Mutating an antibody Fv against a bacterial lumazine-binding protein

The target, lumazine-binding protein: MARCAEPSDYEAVKAVLEIYCKEGAAANVPAVKKAFHEKAVMNGCHAGHGEYVLGPIGALYDLYDEVGAAEGCETHIDVLDIAGDIAVGRVIIKNWHGKDFADYHELMKIDGEWKIVAKIYCEL

The starting Fv: VH: EVQLQESGPSLVKPSQTLSLTCSVTGDSMTLRQYNWIRKFPGNKLEYMGYINYMEFKDYSPSLKSRISITRDTSKNQHYLQLNSVTSEDTATYYCASGRISIPGVLQYWGQGTTLTVSS VL: DIVMTQSHKFMSTSVGHRVSITCKASQDISNELAWYQQKPGQSPKLLIYWASIRHTGVPDRFTGSGSGTDFTLTISNVQSEDLADYFCQQAYSPPYTFGGGTKLEIK

The two are predicted to dock like this:
């Protein structure tokens, strides 16, 4: 049932994005998986390449296992909008293994919990 | 464990078409980029092109008019076709794979297959 | 195409010594540089990617550094089994071109 967003919804969405940011920088895959729905997708591009990543979120987990933790990584979170049980957030990532990113995350509230269902990113 | 194996002819005549197969075991063709590279007798490596799991393709400009890379996911194979070969195409041919999230990086290589183009 | 240049075709060293192999890109490629080792009779093997990240199973005596256009592979405490050709490769933009290679000889 559709409803207006509450202050607690903004806090809950931000908390999910904070798990992604903190545990992603630590390459803590089990913890990162708690932020994402199992059917989530990751789509994006790398700077200057014209190369695309399109597919299941598992590619992110495999990437974290391969490259390991990123020391000195800095992130900024903006919760852009919440409408009923859907939300959009933006994450700016600095110095993740020498790379910068801008992410847009789409979230859904499923069975009472907010989960990221889509990540779109661009290497800067 | 991912393993790649090239197969095809070892000898081809000038003007003919080279057809090579890369067979993949220990991994699905999902979320991967599959590449062809060749090494000339002078020890020089040349990147030829790729196909990925979404059927996106890119070919080296010098080969674009005569190269084709395709795949068959039901067989876990990808293929190189090179038309109108000359003696300058004599080389060892490798297939290699990598993750789509780390583009261009060649994590796993086949053993290579040597092709001679001779009249 | 991005041209990758390895200025030394041959280098000699001795077991236990340190050697550095250089690679220069014709344009800024950020950290999108990989290093490969090819021992005689073998296929190339990935050593380093993103300029400095070691591939799984690569000994820590292999280190990579650099960004932009100038890159270095350093082999500390060289071992006899490090006899190989070493190639850099840019992974910034297709076609993902290789350097000309550096042959490391062990005395």
């Amino acid at each position: 049932m559709a409803r207006c967003a509450e202050p607690s919804d903004y806090e809950a969405v931000k908390a999910v994005l904070e798990i992604y940011c903190k545990e992603g920088a630590a390459a803590n895959v089990p913890a990162v998986k708690k932020a994402f729905h199992e059917k989530a997708v990751m789509n994006g591009c790398h700077a200057g390449h014209g190369e695309y990543v399109l597919g299941p979120i598992g590619a992110l987990y495999d990437l974290y296992d391969e490259v390991g933790a990123a020391e000195g990584c800095e992130t900024h979170i903006d919760v852009l909008d919440i409408a009923g049980d859907i939300a959009v957030g933006r994450v700016i990532i600095k110095n993740w293994h020498g790379k910068d990113f801008a992410d847009y995350h789409e979230l859904m509230k499923i069975d009472g919990e907010w989960k990221i269902v889509a990540k779109i990113y661009c290497e800067l | 464990e991912v393993q790649l194996q090239e197969s095809g002819p070892s000898l081809v005549k000038p003007s003919q078409t080279l057809s090579l197969t890369c067979s993949v075991t220990g991994d699905s063709m999902t979320l991967r980029q599959y590449n062809w590279i060749r090494k000339f007798p002078g020890n020089k490596l040349e990147y030829m092109g790729y196909i990925n799991y979404m059927e996106f393709k890119d070919y080296s400009p010098s080969l674009k008019s005569r190269i084709s890379i395709t795949r068959d996911t039901s067989k876990n194979q990808h293929y190189l076709q090179l038309n109108s070969v000359t003696s300058e195409d004599t080389a060892t041919y490798y297939c290699a794979s990598g993750r789509i999230s780390i583009p261009g990086v060649l994590q796993y290589w086949g053993q290579g297959t040597t092709l001679t183009v001779s009249s | 195409d991005i041209v990758m240049t390895q200025s030394h075709k041959f280098m000699s060293t001795s077991v236990g010594h340190r050697v550095s192999i250089t690679c220069k890109a014709s344009q800024d490629i950020s950290n999108e540089l990989a290093w490969y080792q090819q021992k005689p009779g073998q296929s190339p093997k990935l050593l380093i990617y993103w300029a400095s990240i070691r591939h799984t199973g690569v000994p820590d005596r292999f280190t990579g550094s650099g960004s932009g256009t100038d890159f270095t592979l350093t082999i500390s405490n060289v071992q006899s089994e490090d006899l190989a050709d070493y190639f850099c490769q840019q992974a910034y933009s297709p076609p993902y071109t290789f350097g000309g290679g550096t042959k490391l000889e062990i005395k």

The site spanned target strands carrying E51, V53 and L54, helical residues including H49, L63, E66 and V67, and a patch around H97 and K99. Initially, the heavy chain covered the strands and L63, the light chain met H49, V67 and the patch, and both reached the acidic E51 and E66.

Numbering is sequential along each chain, and residues without a heavy-chain or light-chain label belong to the target. All structures and outcomes were computed predictions, and none was measured in an assay.

1. Carrying light-chain Y49A, the complex was predicted to be about as stable as the starting one. The tyrosine had hydrogen-bonded to E66 and packed against E66 and V67, whereas alanine only grazed E66. The ring seemed dispensable here, but the mutation was not kept.

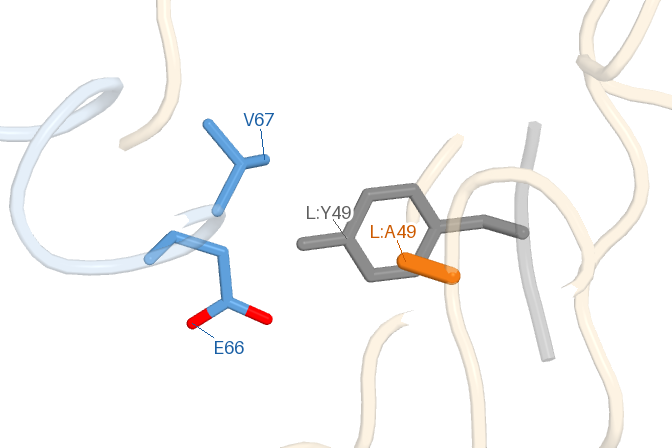
Light-chain Y49A near E66 and V67, with the old side chain gray, the new one orange and target residues blue. Each close-up shows one of several predicted models, with close polar atoms joined by dashes; the text follows the consensus of the predictions, so the two can differ.

2. Predicted binding after light-chain E32K and Y49D was far worse than that of the starting design. No reliable pose emerged, but charge offered a possible explanation: lysine replaced the salt-bridge partner of K99, and aspartate put an acid where E66 had been contacted. Both were discarded.

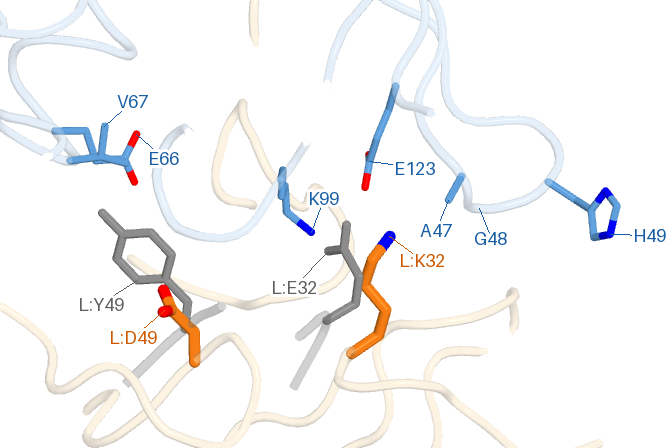
Light-chain E32K and Y49D with target H49, E66, V67, K99 and E123.

3. In a word, the prediction for heavy-chain F56K was better, and by a large margin. Phenylalanine had rested on L54, while lysine lay against G50. Heavy-chain Q33 and N52 gained hydrogen bonds to E51, although light-chain Y96 lost its own. A polar, positive residue may have suited this acidic neighborhood. This became the best design so far.

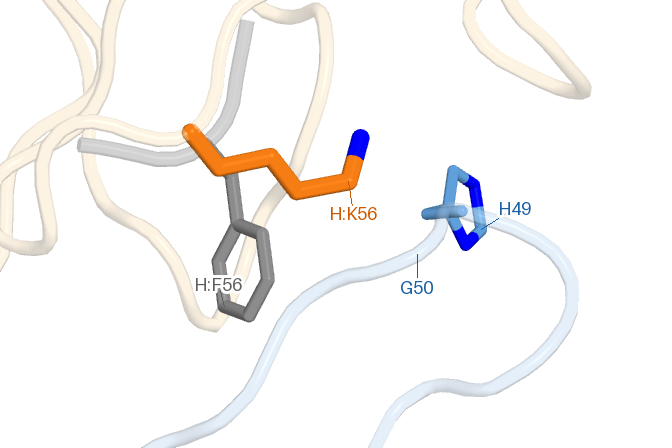
Heavy-chain F56K near target H49 and G50, with the old binder laid onto the new pose.

4. According to the model, heavy-chain N52L likely diminished binding greatly, and it was dropped. Leucine packed against E51 but could not replace asparagine's hydrogen bond, and heavy-chain Y50 also lost its bond to E51. Covering a carboxylate while removing polar partners was probably costly, even though light-chain Y96 supplied a new one.

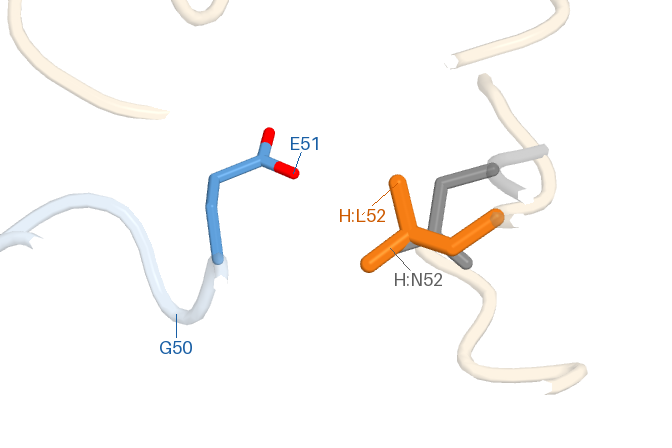
Heavy-chain N52L beside target G50 and E51.

5. Light-chain Y49H and Y92Q yielded a binder expected to grip far less firmly than the best design so far. Histidine bonded to E66 but gave up packing on V67, while glutamine preserved the backbone bond to H49. Heavy-chain Y50 and N52 lost their bonds to E51, so the damage may have been partly indirect. Neither mutation was kept.

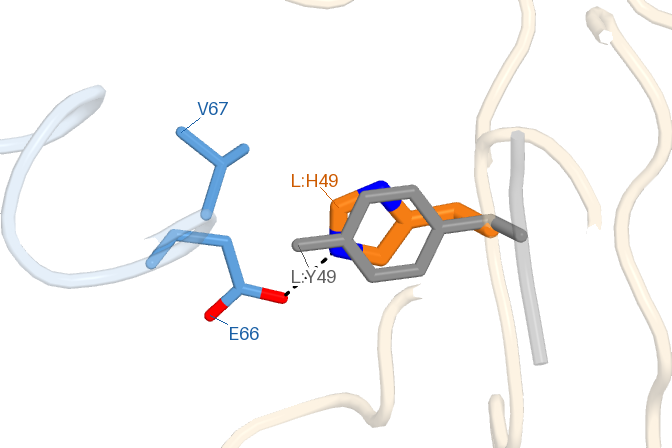
Light-chain Y49H beside target E66 and V67.

6. With heavy-chain I102T, the modelled complex appeared much less stable. Isoleucine had packed against L63, which the smaller, more polar threonine scarcely reached, and heavy-chain Q33 lost hold of E51. L63 apparently needed a substantial nonpolar partner, so isoleucine stayed.

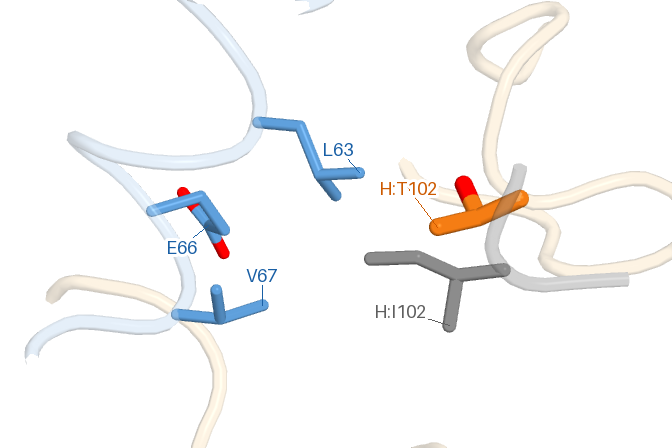
Heavy-chain I102T with target L63, E66 and V67.

7. Computed binding after heavy-chain Y50N and P103V was on par with the best design so far, which stood. Valine covered H49 and E51 as proline had. The tyrosine's hydrogen bond to E51 disappeared, but heavy-chain K56 formed a salt bridge to that glutamate, perhaps compensating.

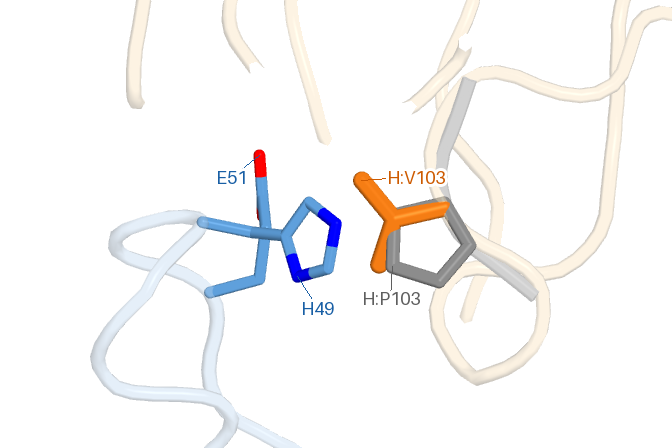
Heavy-chain P103V beside target H49 and E51.

8. For heavy-chain S101L with light-chain I53L, the one-word prediction was better. Serine had packed only against L63, whereas the heavy-chain leucine also reached M42, V53 and A59. The light-chain leucine retained H97 and added V67. Fuller hydrophobic coverage plausibly helped, though the two contributions could not be separated. Both were carried forward.

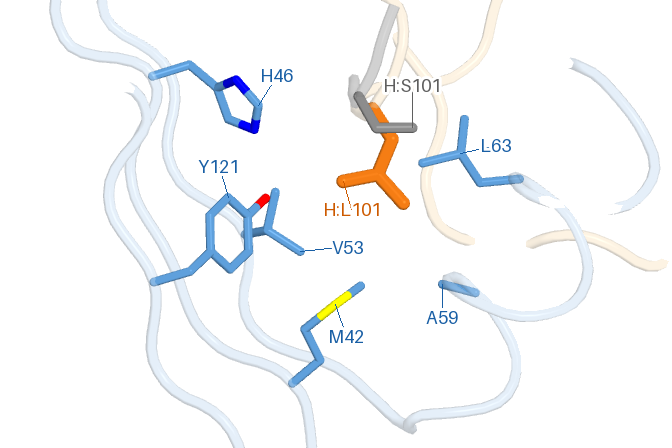
Heavy-chain S101L among target M42, V53, A59 and L63.

9. The model suggested that heavy-chain P103R had little effect on binding. Proline had rested on H49; arginine hydrogen-bonded to H46 and formed a salt bridge with E123. However, it also approached the positive K99, and light-chain E32 and A91 lost bonds to H49. Gains and costs may have cancelled, and proline stayed.

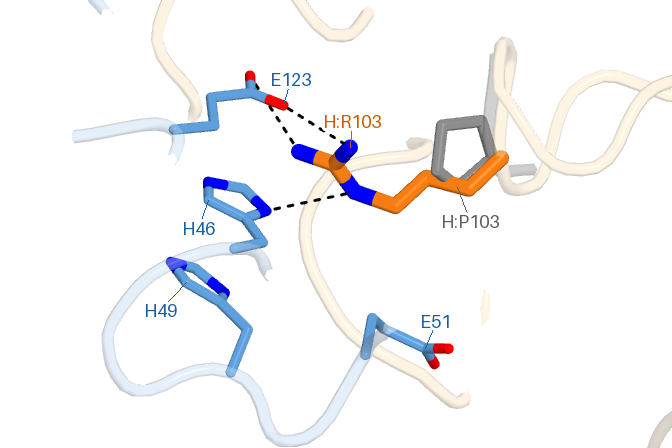
Heavy-chain P103R with target H46, H49, E51 and E123.

10. Light-chain N31E gave a binder predicted to hold the target far less firmly, and it was rejected. Asparagine had hydrogen-bonded to K99 and the H97 backbone. The variant could not be placed with confidence, so any explanation was tentative, but glutamate is longer and lacks the amide's hydrogen-bond donor.

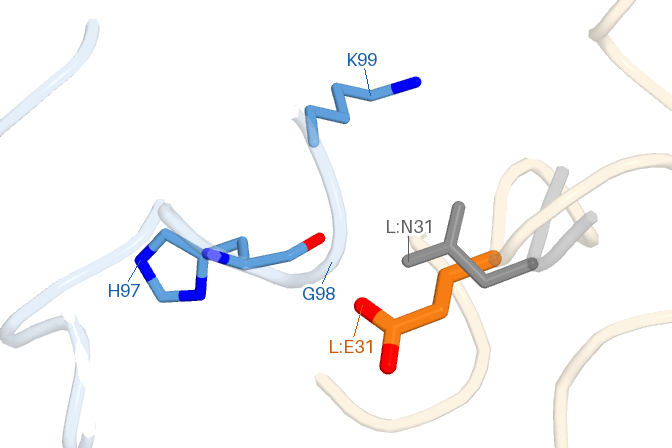
Light-chain N31E near target H97, G98 and K99.

11. Carrying heavy-chain Y53M and light-chain Y49H, the computed complex appeared far less stable. Methionine lost the tyrosine's bond to the L54 backbone, histidine again gave up V67, and heavy-chain R99 lost its salt bridge to E66. This histidine had now featured in two discarded pairs but was never tested alone.

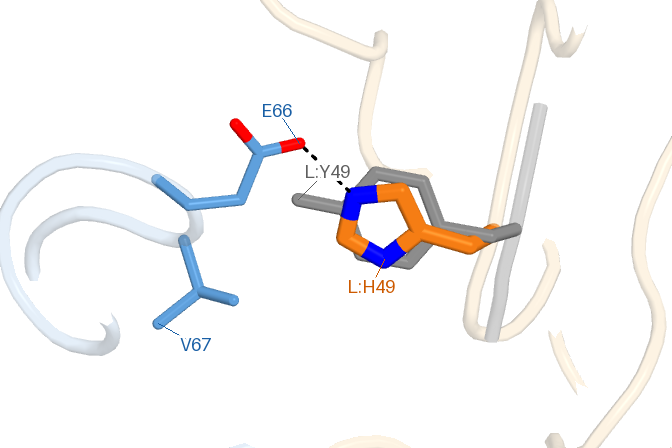
Light-chain Y49H with target E66 and V67.

12. Predicted binding after heavy-chain M54F and L101S was worse than that of the best design so far. Phenylalanine kept L54 and exchanged Y52 for V53, while serine merely brushed the patch that leucine had covered. That lost packing was a plausible cause, though not an isolated one. Neither mutation was retained.

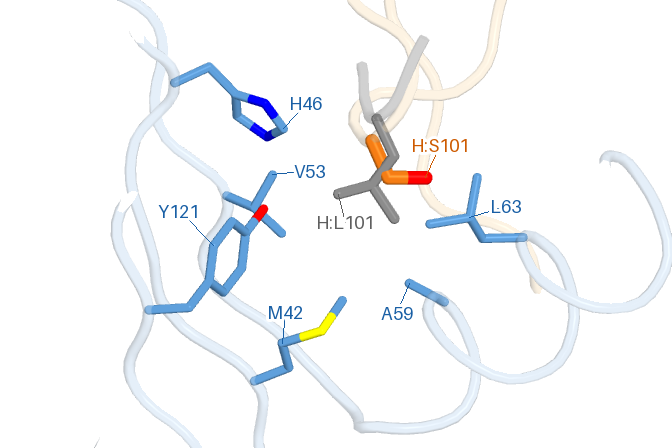
Heavy-chain L101S among target M42, V53, A59 and L63.

13. Summed up in a word, heavy-chain K56H with I100V was predicted to be better. Lysine had by then been bonding to the G50 backbone; histidine instead hydrogen-bonded to E51 and packed against it. Valine kept V53 but released E51. Exchanging a nonpolar neighbor of E51 for a polar one may have helped. The pair entered the best design so far.

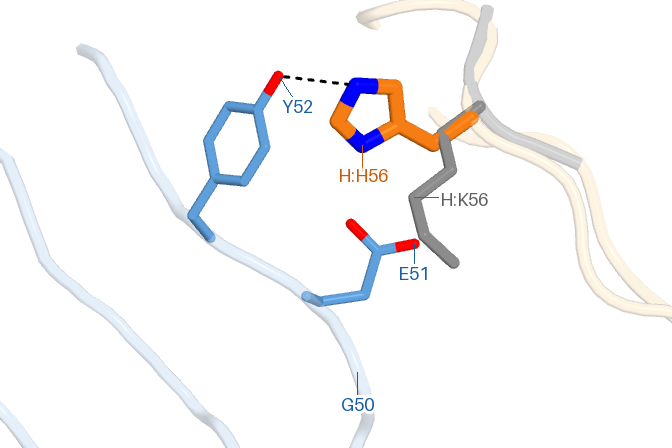
Heavy-chain K56H near target G50, E51 and Y52.

14. By the model's account, heavy-chain L31A and H56N likely diminished binding, and both were dropped. The leucine had made only glancing contacts, and alanine made no steady ones. Asparagine lost histidine's bond and packing with E51, which seemed the likelier cost, although heavy-chain Q33 regained a bond there.

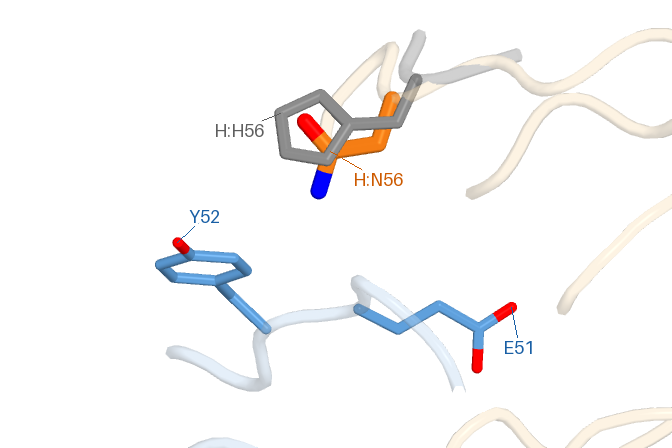
Heavy-chain H56N beside target E51 and Y52.

15. Heavy-chain R99W and Q107K produced a binder with a much weaker predicted grip. Tryptophan lay against D62 and E66 without arginine's salt bridge, while lysine replaced glutamine's hydrogen bond to E66 with a bridge of its own. Heavy-chain H56 lost E51 and heavy-chain V100 lost V53, suggesting a wider disturbance. The pair was discarded.

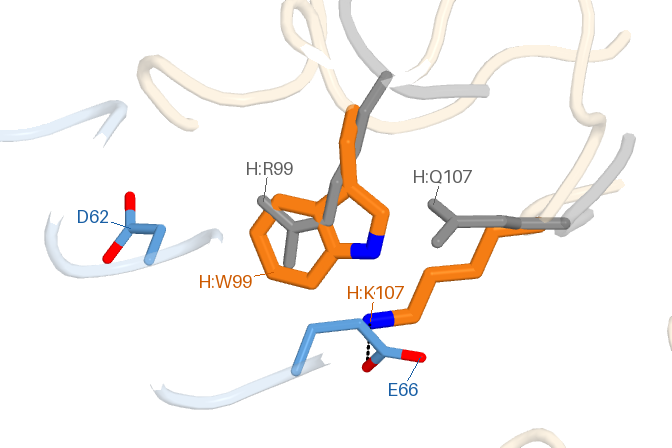
Heavy-chain R99W and Q107K with target D62 and E66.

16. With heavy-chain L101V and Q107E, the modelled complex appeared about as stable as that of the best design so far, which stood. Valine retained V53 and L63 but lost M42 and A59, and glutamate put a like charge beside E66. The contacts did not readily explain this tolerance, though new hydrogen bonds from heavy-chain Q33 and Y53 may have compensated.

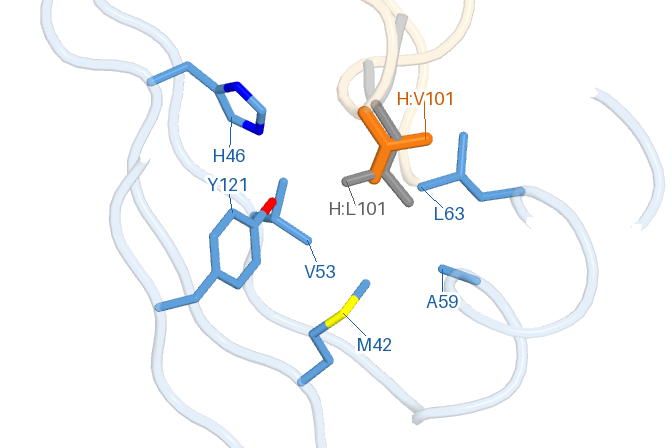
Heavy-chain L101V among target M42, V53, A59 and L63.

17. Computed binding after heavy-chain L101I and P103E was worse, and neither was kept. Of leucine's partners, isoleucine lost only M42. Glutamate gained a hydrogen bond to H49 but pressed against E51. Since valine and arginine had been tolerated at heavy-chain position 103, charge repulsion was a reasonable suspect.

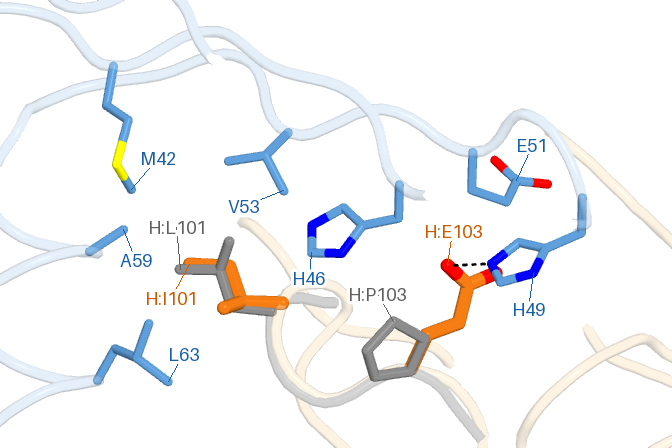
Heavy-chain L101I and P103E with target M42, H49, E51, V53 and L63.

The best design overall was variant 13, predicted to bind far better than the start, with a confidently modelled interface. It carried heavy-chain F56H, I100V and S101L, plus light-chain I53L.

Its sequence: VH: EVQLQESGPSLVKPSQTLSLTCSVTGDSMTLRQYNWIRKFPGNKLEYMGYINYMEHKDYSPSLKSRISITRDTSKNQHYLQLNSVTSEDTATYYCASGRVLIPGVLQYWGQGTTLTVSS VL: DIVMTQSHKFMSTSVGHRVSITCKASQDISNELAWYQQKPGQSPKLLIYWASLRHTGVPDRFTGSGSGTDFTLTISNVQSEDLADYFCQQAYSPPYTFGGGTKLEIK

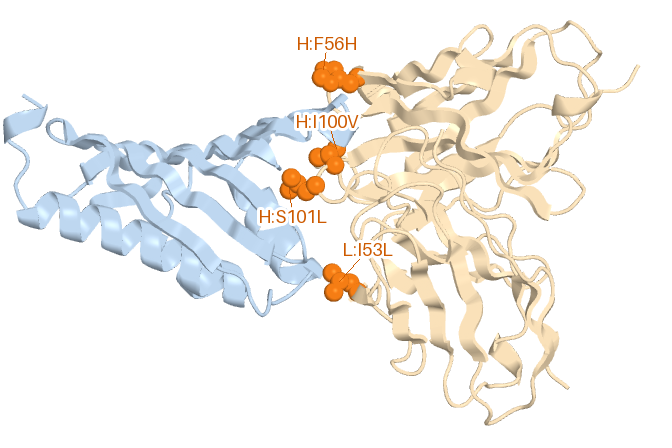
The final complex, with the target pale blue, the binder pale orange and side chains differing from the start as orange spheres.

The predictions favored hydrogen-bond donors around E51, particularly heavy-chain N52 and H56. Over V53 and L63 they favored aliphatic side chains at heavy-chain positions 100 to 102, with leucine at 101 also reaching M42 and A59. The preferred design kept heavy-chain R99 paired with E66, heavy-chain Y53 bonded to the L54 backbone, light-chain N31 bonded to H97 and K99, and light-chain W50 and L53 packed over V67 and H97.

They disfavored leucine at heavy-chain 52, threonine at heavy-chain 102 and glutamate at light-chain 31. Paired mutations warned, less conclusively, against serine at heavy-chain 101, tryptophan at heavy-chain 99, histidine or aspartate at light-chain 49, lysine at light-chain 32, and an acid at heavy-chain 103 beside E51.